# Interface edits in an antibody Fv modelled against Veg protein

The starting design was an antibody Fv whose heavy and light loops sat across the strands and neighbouring residues of Veg protein from Eubacteriales. All structures and binding outcomes here were computed, not measured. Residues are numbered sequentially along each chain rather than by an antibody scheme.

Target: MEKVKTIASIKNDIQRHVGEKVTLKANGGRKKILVNDGIIDSVYPSIFVIRLKNDTQRTVTYSYSDVLTKTVQLVFPARI

Starting design: VH: QVQLVESGPGRVKPSQTLSLTCTVSGDSGSIDDYLWNWIRQPAGKELEWIGRIYDGEFTRYNPSLKSRVTISVDRSKNEFSLTLNSVTAADTAVYFCGRQVRPTRLAYWGQGTLVTVSS VL: AIQMTQSPSTLSASVGDRVTITCRASQDVSSLLAWYQQKPGKAPKLLIYDASSLESGVPTRFSGSGSGTEFTLTISSLQPDDFASYYCQQSNGGGTFGRGTKVEIK

The predicted pose of the binder on its target:
């Protein structure tokens, strides 16, 4: 029996990776899928912030709902 | 049993650059798998986080120091370093390096090295 | 920048006392908070991570609680080895430390 994803479980997963590398895949409009590398910068009750690799001053913000609906997908590196 | 050791000059003149190296030894794993921190503490005062580096390239700095700070990694030497430009007497402190796993688990610290800024 | 308000700044206590130290964050840090012990001339030692998780090798008389903006460190029965300074640190978008609490013998 698969465990149902919830907003709370998604937030808990993301907060364990604050400060760590993430690859994000998001709809960029105009039928584009944007793939970016960055780090999870911070978490808040409804949203989280990623700092992008290609510009350390640039951040993007997503809701946990965006992850739940797969509007954005997060891939964390494997730990060895 | 990872071990971290800070090294560098004990004294730096005002307006010069402070440079420290943290040497990582023991069963350290890959330097790229951890978050590497610098922290400082002036005598009798609070701990101040300086910044950290992950994967040799993802840096995060204390905003109050950001304009003067660079943290970098030398993978070939298993070291990471701190550069702090334009020092003043306010930069006199014990400087610690640390290894972090997860966002809050900064479990391994060096013993610290005193840097005095004086003429 | 997130500011951490730690209280009290100094606390006098006797062996066997229950000791409570608090940290308040200026904004939500979720559970991304750690507690450290520091003795003079030594590096800080991690006690608690993720607000309430006990670091390996730390005595069970230490416990942490809280989330969001309010956090506590509790020592259930103070021991002679526990006279030290204690610091909290948030890790939600940085790494700000509290100003510390010195626990002294009464």

Binder residues are labelled heavy or light, and all others belong to the target. Heavy CDR-H2 covered I39 and formed salt bridges with K21, D41 and K53, while CDR-H3 lay against R16 and V18. Light CDR-L1 reached Q15, V18 and P45, and CDR-L3 hydrogen-bonded to the backbone of D41 and V43.

Variant 1. Light S31P/L32H replaced a serine that grazed Q15 and a leucine resting on V18. Against the starting design, the predicted effect on binding was a large reduction. No reliable pose emerged. Proline may have strained the loop, or histidine may have been too polar for V18.

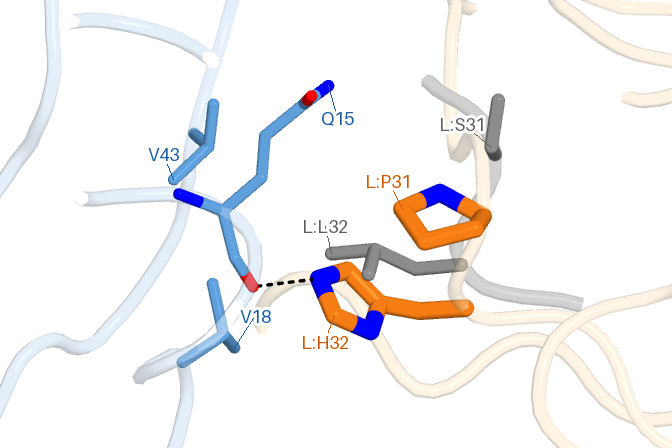
Light S31P/L32H near target Q15, V18 and V43, with old side chains gray, new ones orange and target residues blue. In every panel, a dashed line is a polar contact in that particular model; the discussion ignores those that don't recur across predictions.

Variant 2. Heavy R102H with light N92M changed an arginine near the like-charged R79 and an asparagine that lay against S42 and V43, bonding to the latter's backbone. The pair strongly disfavored modelled binding. The complex could not be placed with confidence, perhaps because methionine cannot supply that side-chain hydrogen bond.

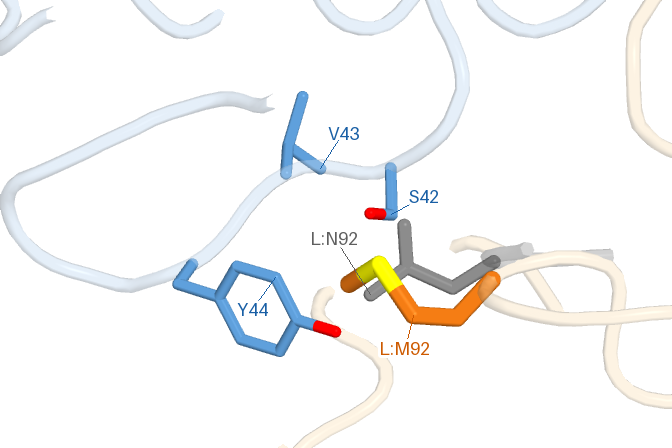
Light N92M overlaid on the earlier pose, near target S42, V43 and Y44.

Variant 3. Heavy F58R/P103Y altered a ring covering G38, I39 and K53 and a proline against R16 and V18. The computed outcome was a large loss, with no dependable pose. Arginine beside K53 could be repelled, although the bulky tyrosine was equally suspect.

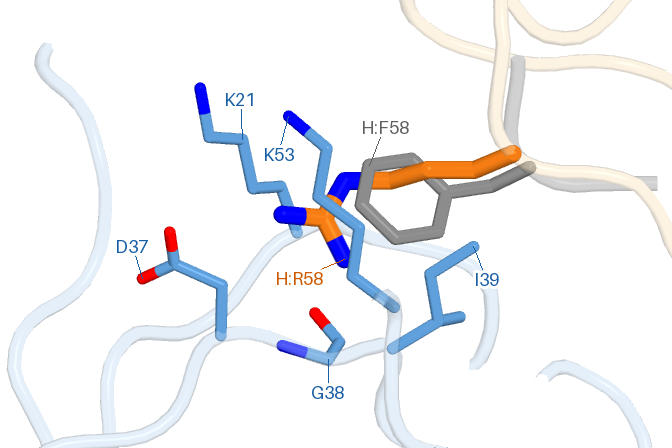
Heavy F58R near target K21, G38, I39 and K53.

Variant 4. Heavy R60S with light N92W replaced the arginine that paired with D41 and leaned on R51, and the asparagine bonded to V43. The predicted interaction was severely undermined, and its geometry became uncertain. Polar anchors on both chains were probably lost together.

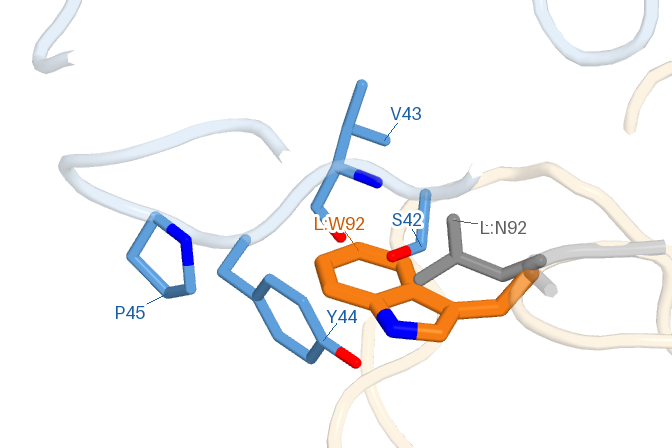
Light N92W overlaid on the earlier pose, near target S42, V43, Y44 and P45.

Variant 5. Heavy T104P with light G95T changed CDR3 residues that had no steady target contact. The variant was predicted to bind more tightly and became the best design so far. Neither new residue engaged the target, but heavy P103 shifted from R16 and V18 to G19, heavy L35 loosened from G19, and heavy D55 settled against K21. Loop stiffening may have helped, but the contacts did not explain the gain.

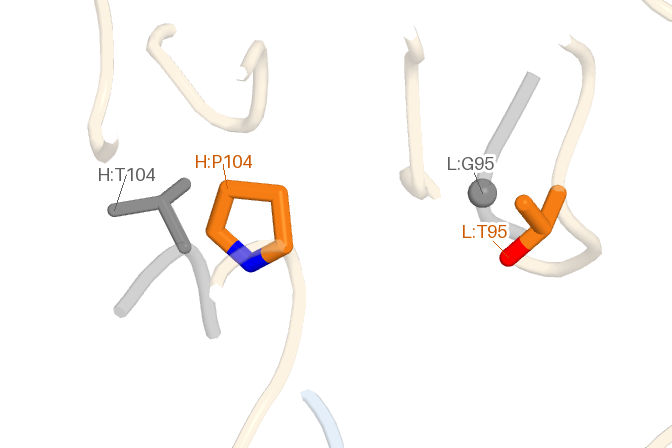
Heavy T104P and light G95T, with no target residue close enough to draw.

Variant 6. Heavy T59P with light L32Y/N92P altered a threonine skimming R51, the leucine on V18 and the asparagine at V43. The variant was classed as strongly affinity-lowering in the model. It found no credible pose, possibly because the prolines distorted CDR-H2 and CDR-L3.

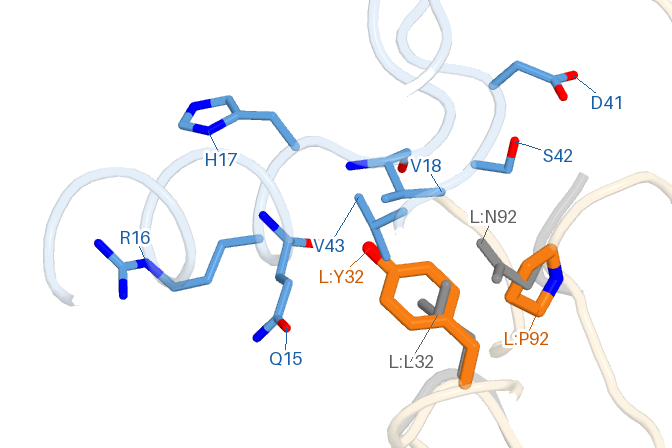
Light L32Y/N92P overlaid on the earlier pose, near target Q15, V18, D41, S42 and V43.

Variant 7. Heavy R102Q with light L32Q replaced an arginine now only brushing R16, V18 and E20, and the leucine on V18. The predicted effect was a large reduction against the best design so far. The pose was unresolved, and losing nonpolar cover over V18 was one plausible cause.

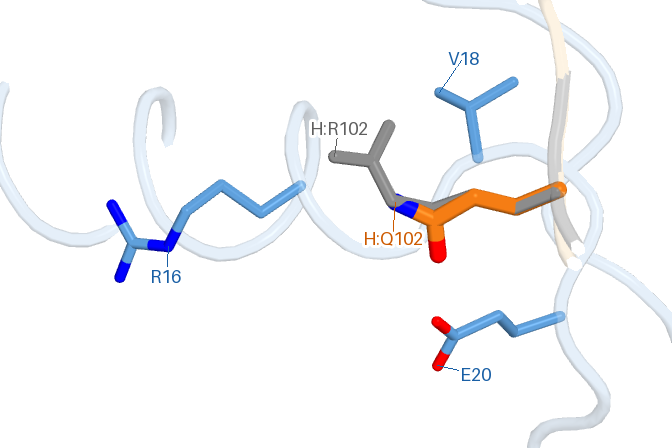
Heavy R102Q overlaid on the earlier pose, near target R16, V18 and E20.

Variant 8. Heavy D55S with light S30N/L32F changed the salt-bridge partner of K21, a serine bonded to Q15 and the leucine on V18. These edits disfavored computed binding. Heavy S55 kept a hydrogen bond to K21, light N30 kept one to Q15, and both new light residues spread onto Q15 and V43. The wider contact may not have compensated for the lost charge pair.

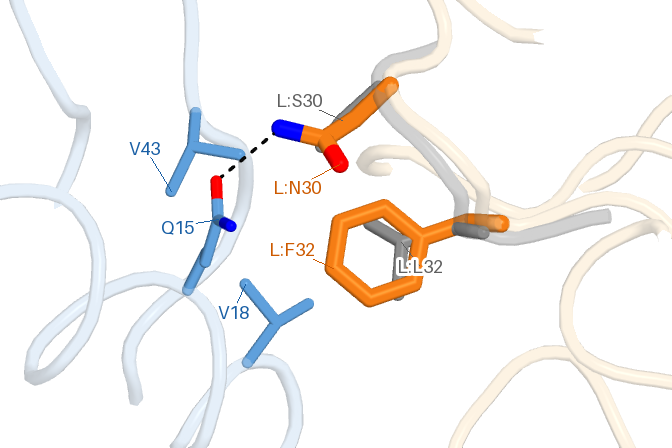
Light S30N/L32F near target Q15, V18 and V43.

Variant 9. Heavy R60Y with light S30N replaced the arginine paired with D41 and the serine bonded to Q15. The modelled outcome was a loss. Tyrosine lay against D41 and R51, and asparagine against Q15, but the salt bridge and hydrogen bond were gone. Simple contact appeared to be a poor substitute.

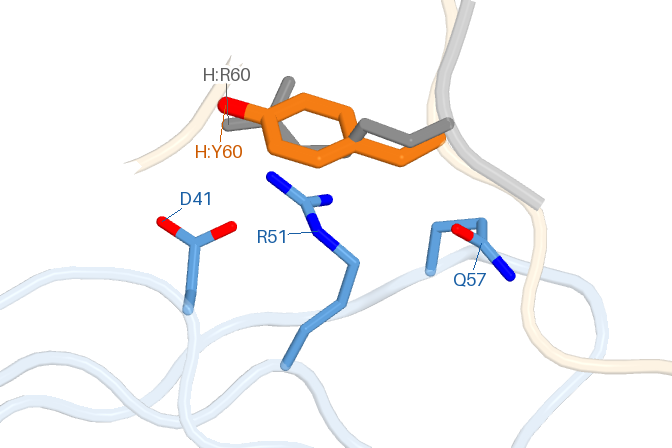
Heavy R60Y near target D41, R51 and Q57.

Variant 10. Heavy Y54E/E57D altered a tyrosine spanning E20, K21 and I39 and a glutamate paired with K53. The predicted interaction was undermined. Heavy E54 retained only I39, and heavy D57 scarcely reached K53. Aspartate was probably too short, and the new glutamate lacked the ring's breadth.

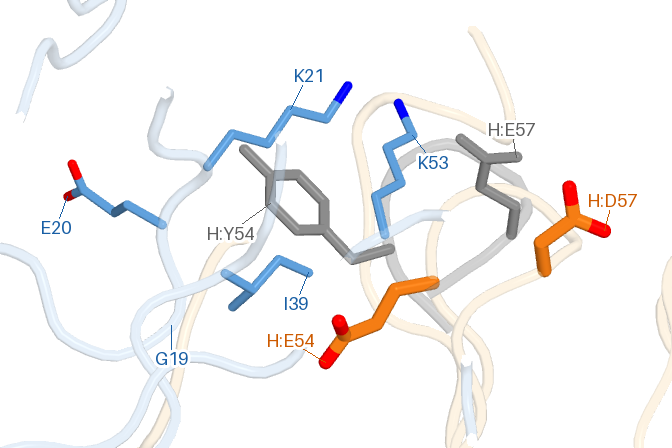
Heavy Y54E/E57D near target E20, K21, I39 and K53.

Variant 11. Heavy D33Y with light D28P replaced one aspartate with no stable contact and another lying on P45. The variant was expected to bind more tightly and became the best design so far. Heavy Y33 rested against R79 and hydrogen-bonded to it through its own backbone, while light P28 stayed on P45. Either the added contact or a less polar partner for P45 could have been responsible.

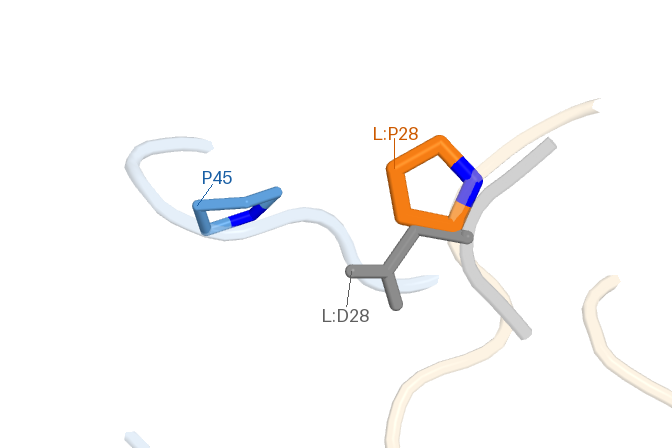
Light D28P beside target P45.

Variant 12. Heavy R60S with light L32F/S91L changed the partner of D41, the leucine on V18 and a serine at the edge of V18. The variant was predicted to be affinity-lowering. Light F32 covered Q15, V18 and V43, and heavy R102 paired with E20, but heavy S60 and light L91 made no lasting contact and heavy P103 left G19. Losing the D41 salt bridge probably contributed.

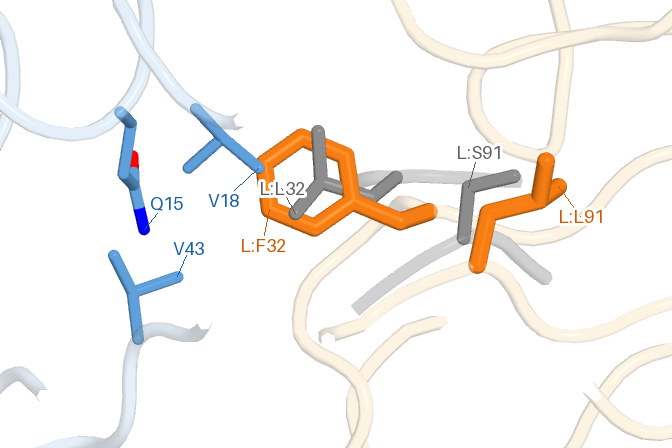
Light L32F/S91L near target Q15, V18 and V43.

Variant 13. Heavy R60K/R102N replaced the arginine on D41 and R51 and the one loosely held near R16, V18 and E20. The computed effect was a reduction. Lysine kept the D41 salt bridge but no longer lay against R51, while asparagine bonded to E20 and the R16 backbone. Contacts grew at Q15 and lapsed at G38 and P45. Charge alone may be insufficient at heavy 60, though the edits were not separated.

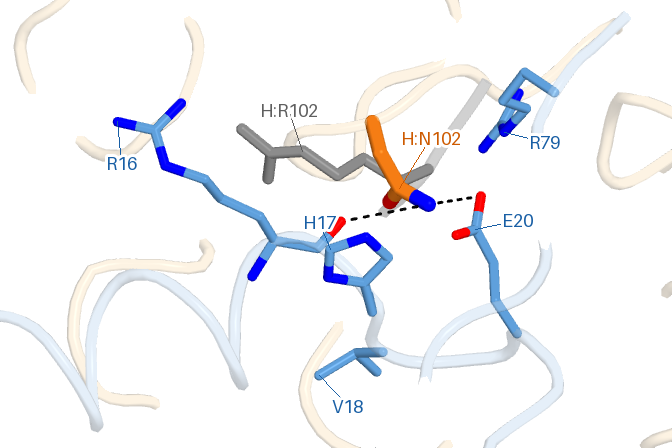
Heavy R102N near target R16, H17, V18 and E20, with the old binder overlaid on the new pose.

Variant 14. Heavy R102S with light G93S changed that loosely held arginine and a glycine bonded backbone to backbone with D41. The pair strongly disfavored predicted binding, leaving no trustworthy pose. Such a close backbone approach may leave little room for a side chain.

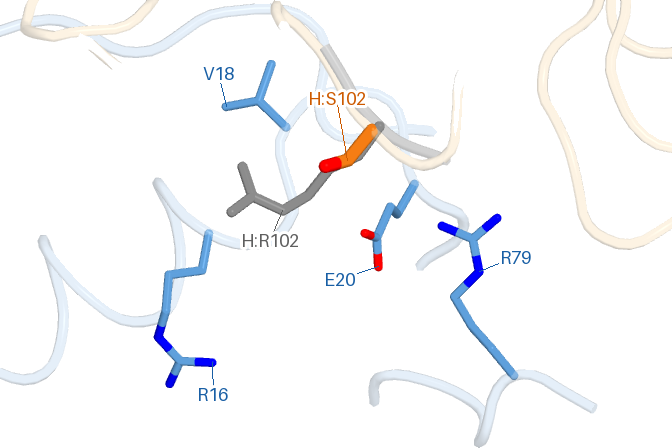
Heavy R102S overlaid on the earlier pose, near target R16, V18, E20 and R79.

Variant 15. Heavy Y54F/R60L/P103R altered the tyrosine over E20, K21 and I39, the partner of D41, and the proline on G19. The modelled outcome was a large loss. Phenylalanine lost E20, leucine only skirted D41 and R51, and arginine hardly met V18. The damage was likely cumulative.

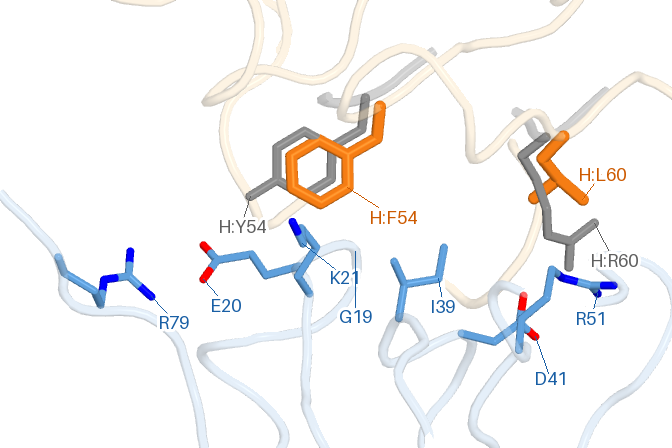
Heavy Y54F/R60L near target E20, K21, I39, D41 and R51.

Variant 16. Heavy Y54R with light P28M replaced the same tyrosine and the proline on P45. The predicted interaction was essentially undisturbed, and the edits were not kept. Heavy R54 bonded to the G19 backbone and heavy R102 paired with E20, while light M28 drew back from P45 and light N92 lost packing with V43. The polar gains apparently offset the lost packing.

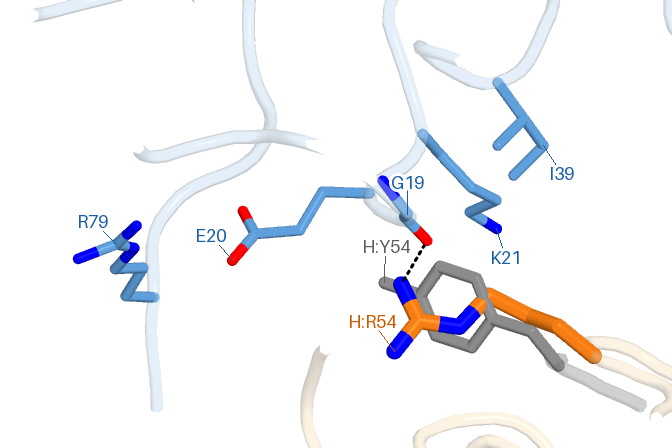
Heavy Y54R near target G19, E20, K21 and I39.

Variant 17. Heavy Y33S/F58S changed the ring on R79 and the ring covering K21, G38, I39 and K53. The variant was predicted to bind far more loosely. Heavy S33 lost steady contact, and heavy S58 only grazed K53 and T56. Serine was presumably too small to cover these surfaces.

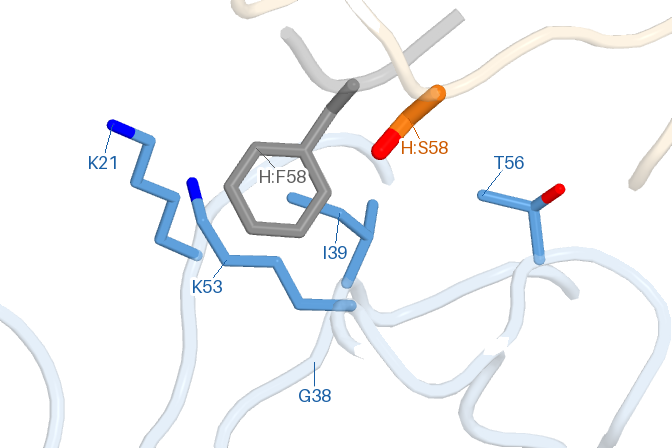
Heavy F58S near target K21, G38, I39, K53 and T56.

Variant 18. Heavy L35N/Q100T with light P28L replaced a leucine marginally near G19 and R79, a glutamine with no steady contact, and the proline on P45. The variant was computed to be affinity-enhancing and was kept. Heavy N35 bonded to the G19 backbone, heavy T100 stayed out of contact, and light L28 lay on P45. Heavy R102 settled against R16 and H17 and paired with E20, while heavy D55 released K21 and heavy P103 left G19. The new polar contacts plausibly outweighed those losses.

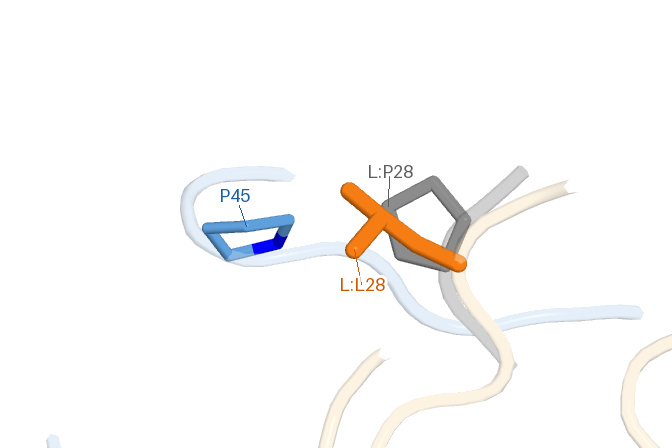
Light P28L beside target P45.

Variant 18 was the best overall, with a confidently modelled interface and predicted binding far better than the start. It carried heavy D33Y/L35N/Q100T/T104P and light D28L/G95T, none tested alone. In its final model, heavy P104 lay on R16 and V18, and heavy Y33 no longer showed its R79 contact.

Final design: VH: QVQLVESGPGRVKPSQTLSLTCTVSGDSGSIDYYNWNWIRQPAGKELEWIGRIYDGEFTRYNPSLKSRVTISVDRSKNEFSLTLNSVTAADTAVYFCGRTVRPPRLAYWGQGTLVTVSS VL: AIQMTQSPSTLSASVGDRVTITCRASQLVSSLLAWYQQKPGKAPKLLIYDASSLESGVPTRFSGSGSGTEFTLTISSLQPDDFASYYCQQSNGGTTFGRGTKVEIK

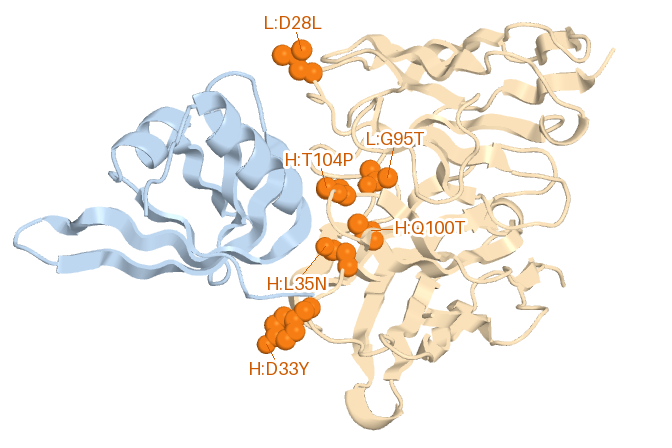
The final complex, with the target pale blue, the binder pale orange and side chains that differ from the start as orange spheres.

The predictions favored arginine at heavy 60 for D41, a full-length glutamate at heavy 57 for K53, and arginine at heavy 102 near E20. They favored aromatic cover of I39 from heavy 54 and 58, although arginine at heavy 54 was tolerated in one combination. The target's exposed backbone suited asparagine at heavy 35 for G19, asparagine at light 92 for V43, and glycine at light 93 for D41. V18 and P45 suited leucines at light 32 and 28, and Q15 suited small hydrogen-bonding residues at light 30 and 31. With the caveat that edits always came in groups, the predictions argued against replacing heavy R60 or R102, swapping heavy F58 for a small or charged residue, making light 32 polar or aromatic, and disturbing light N92 or G93.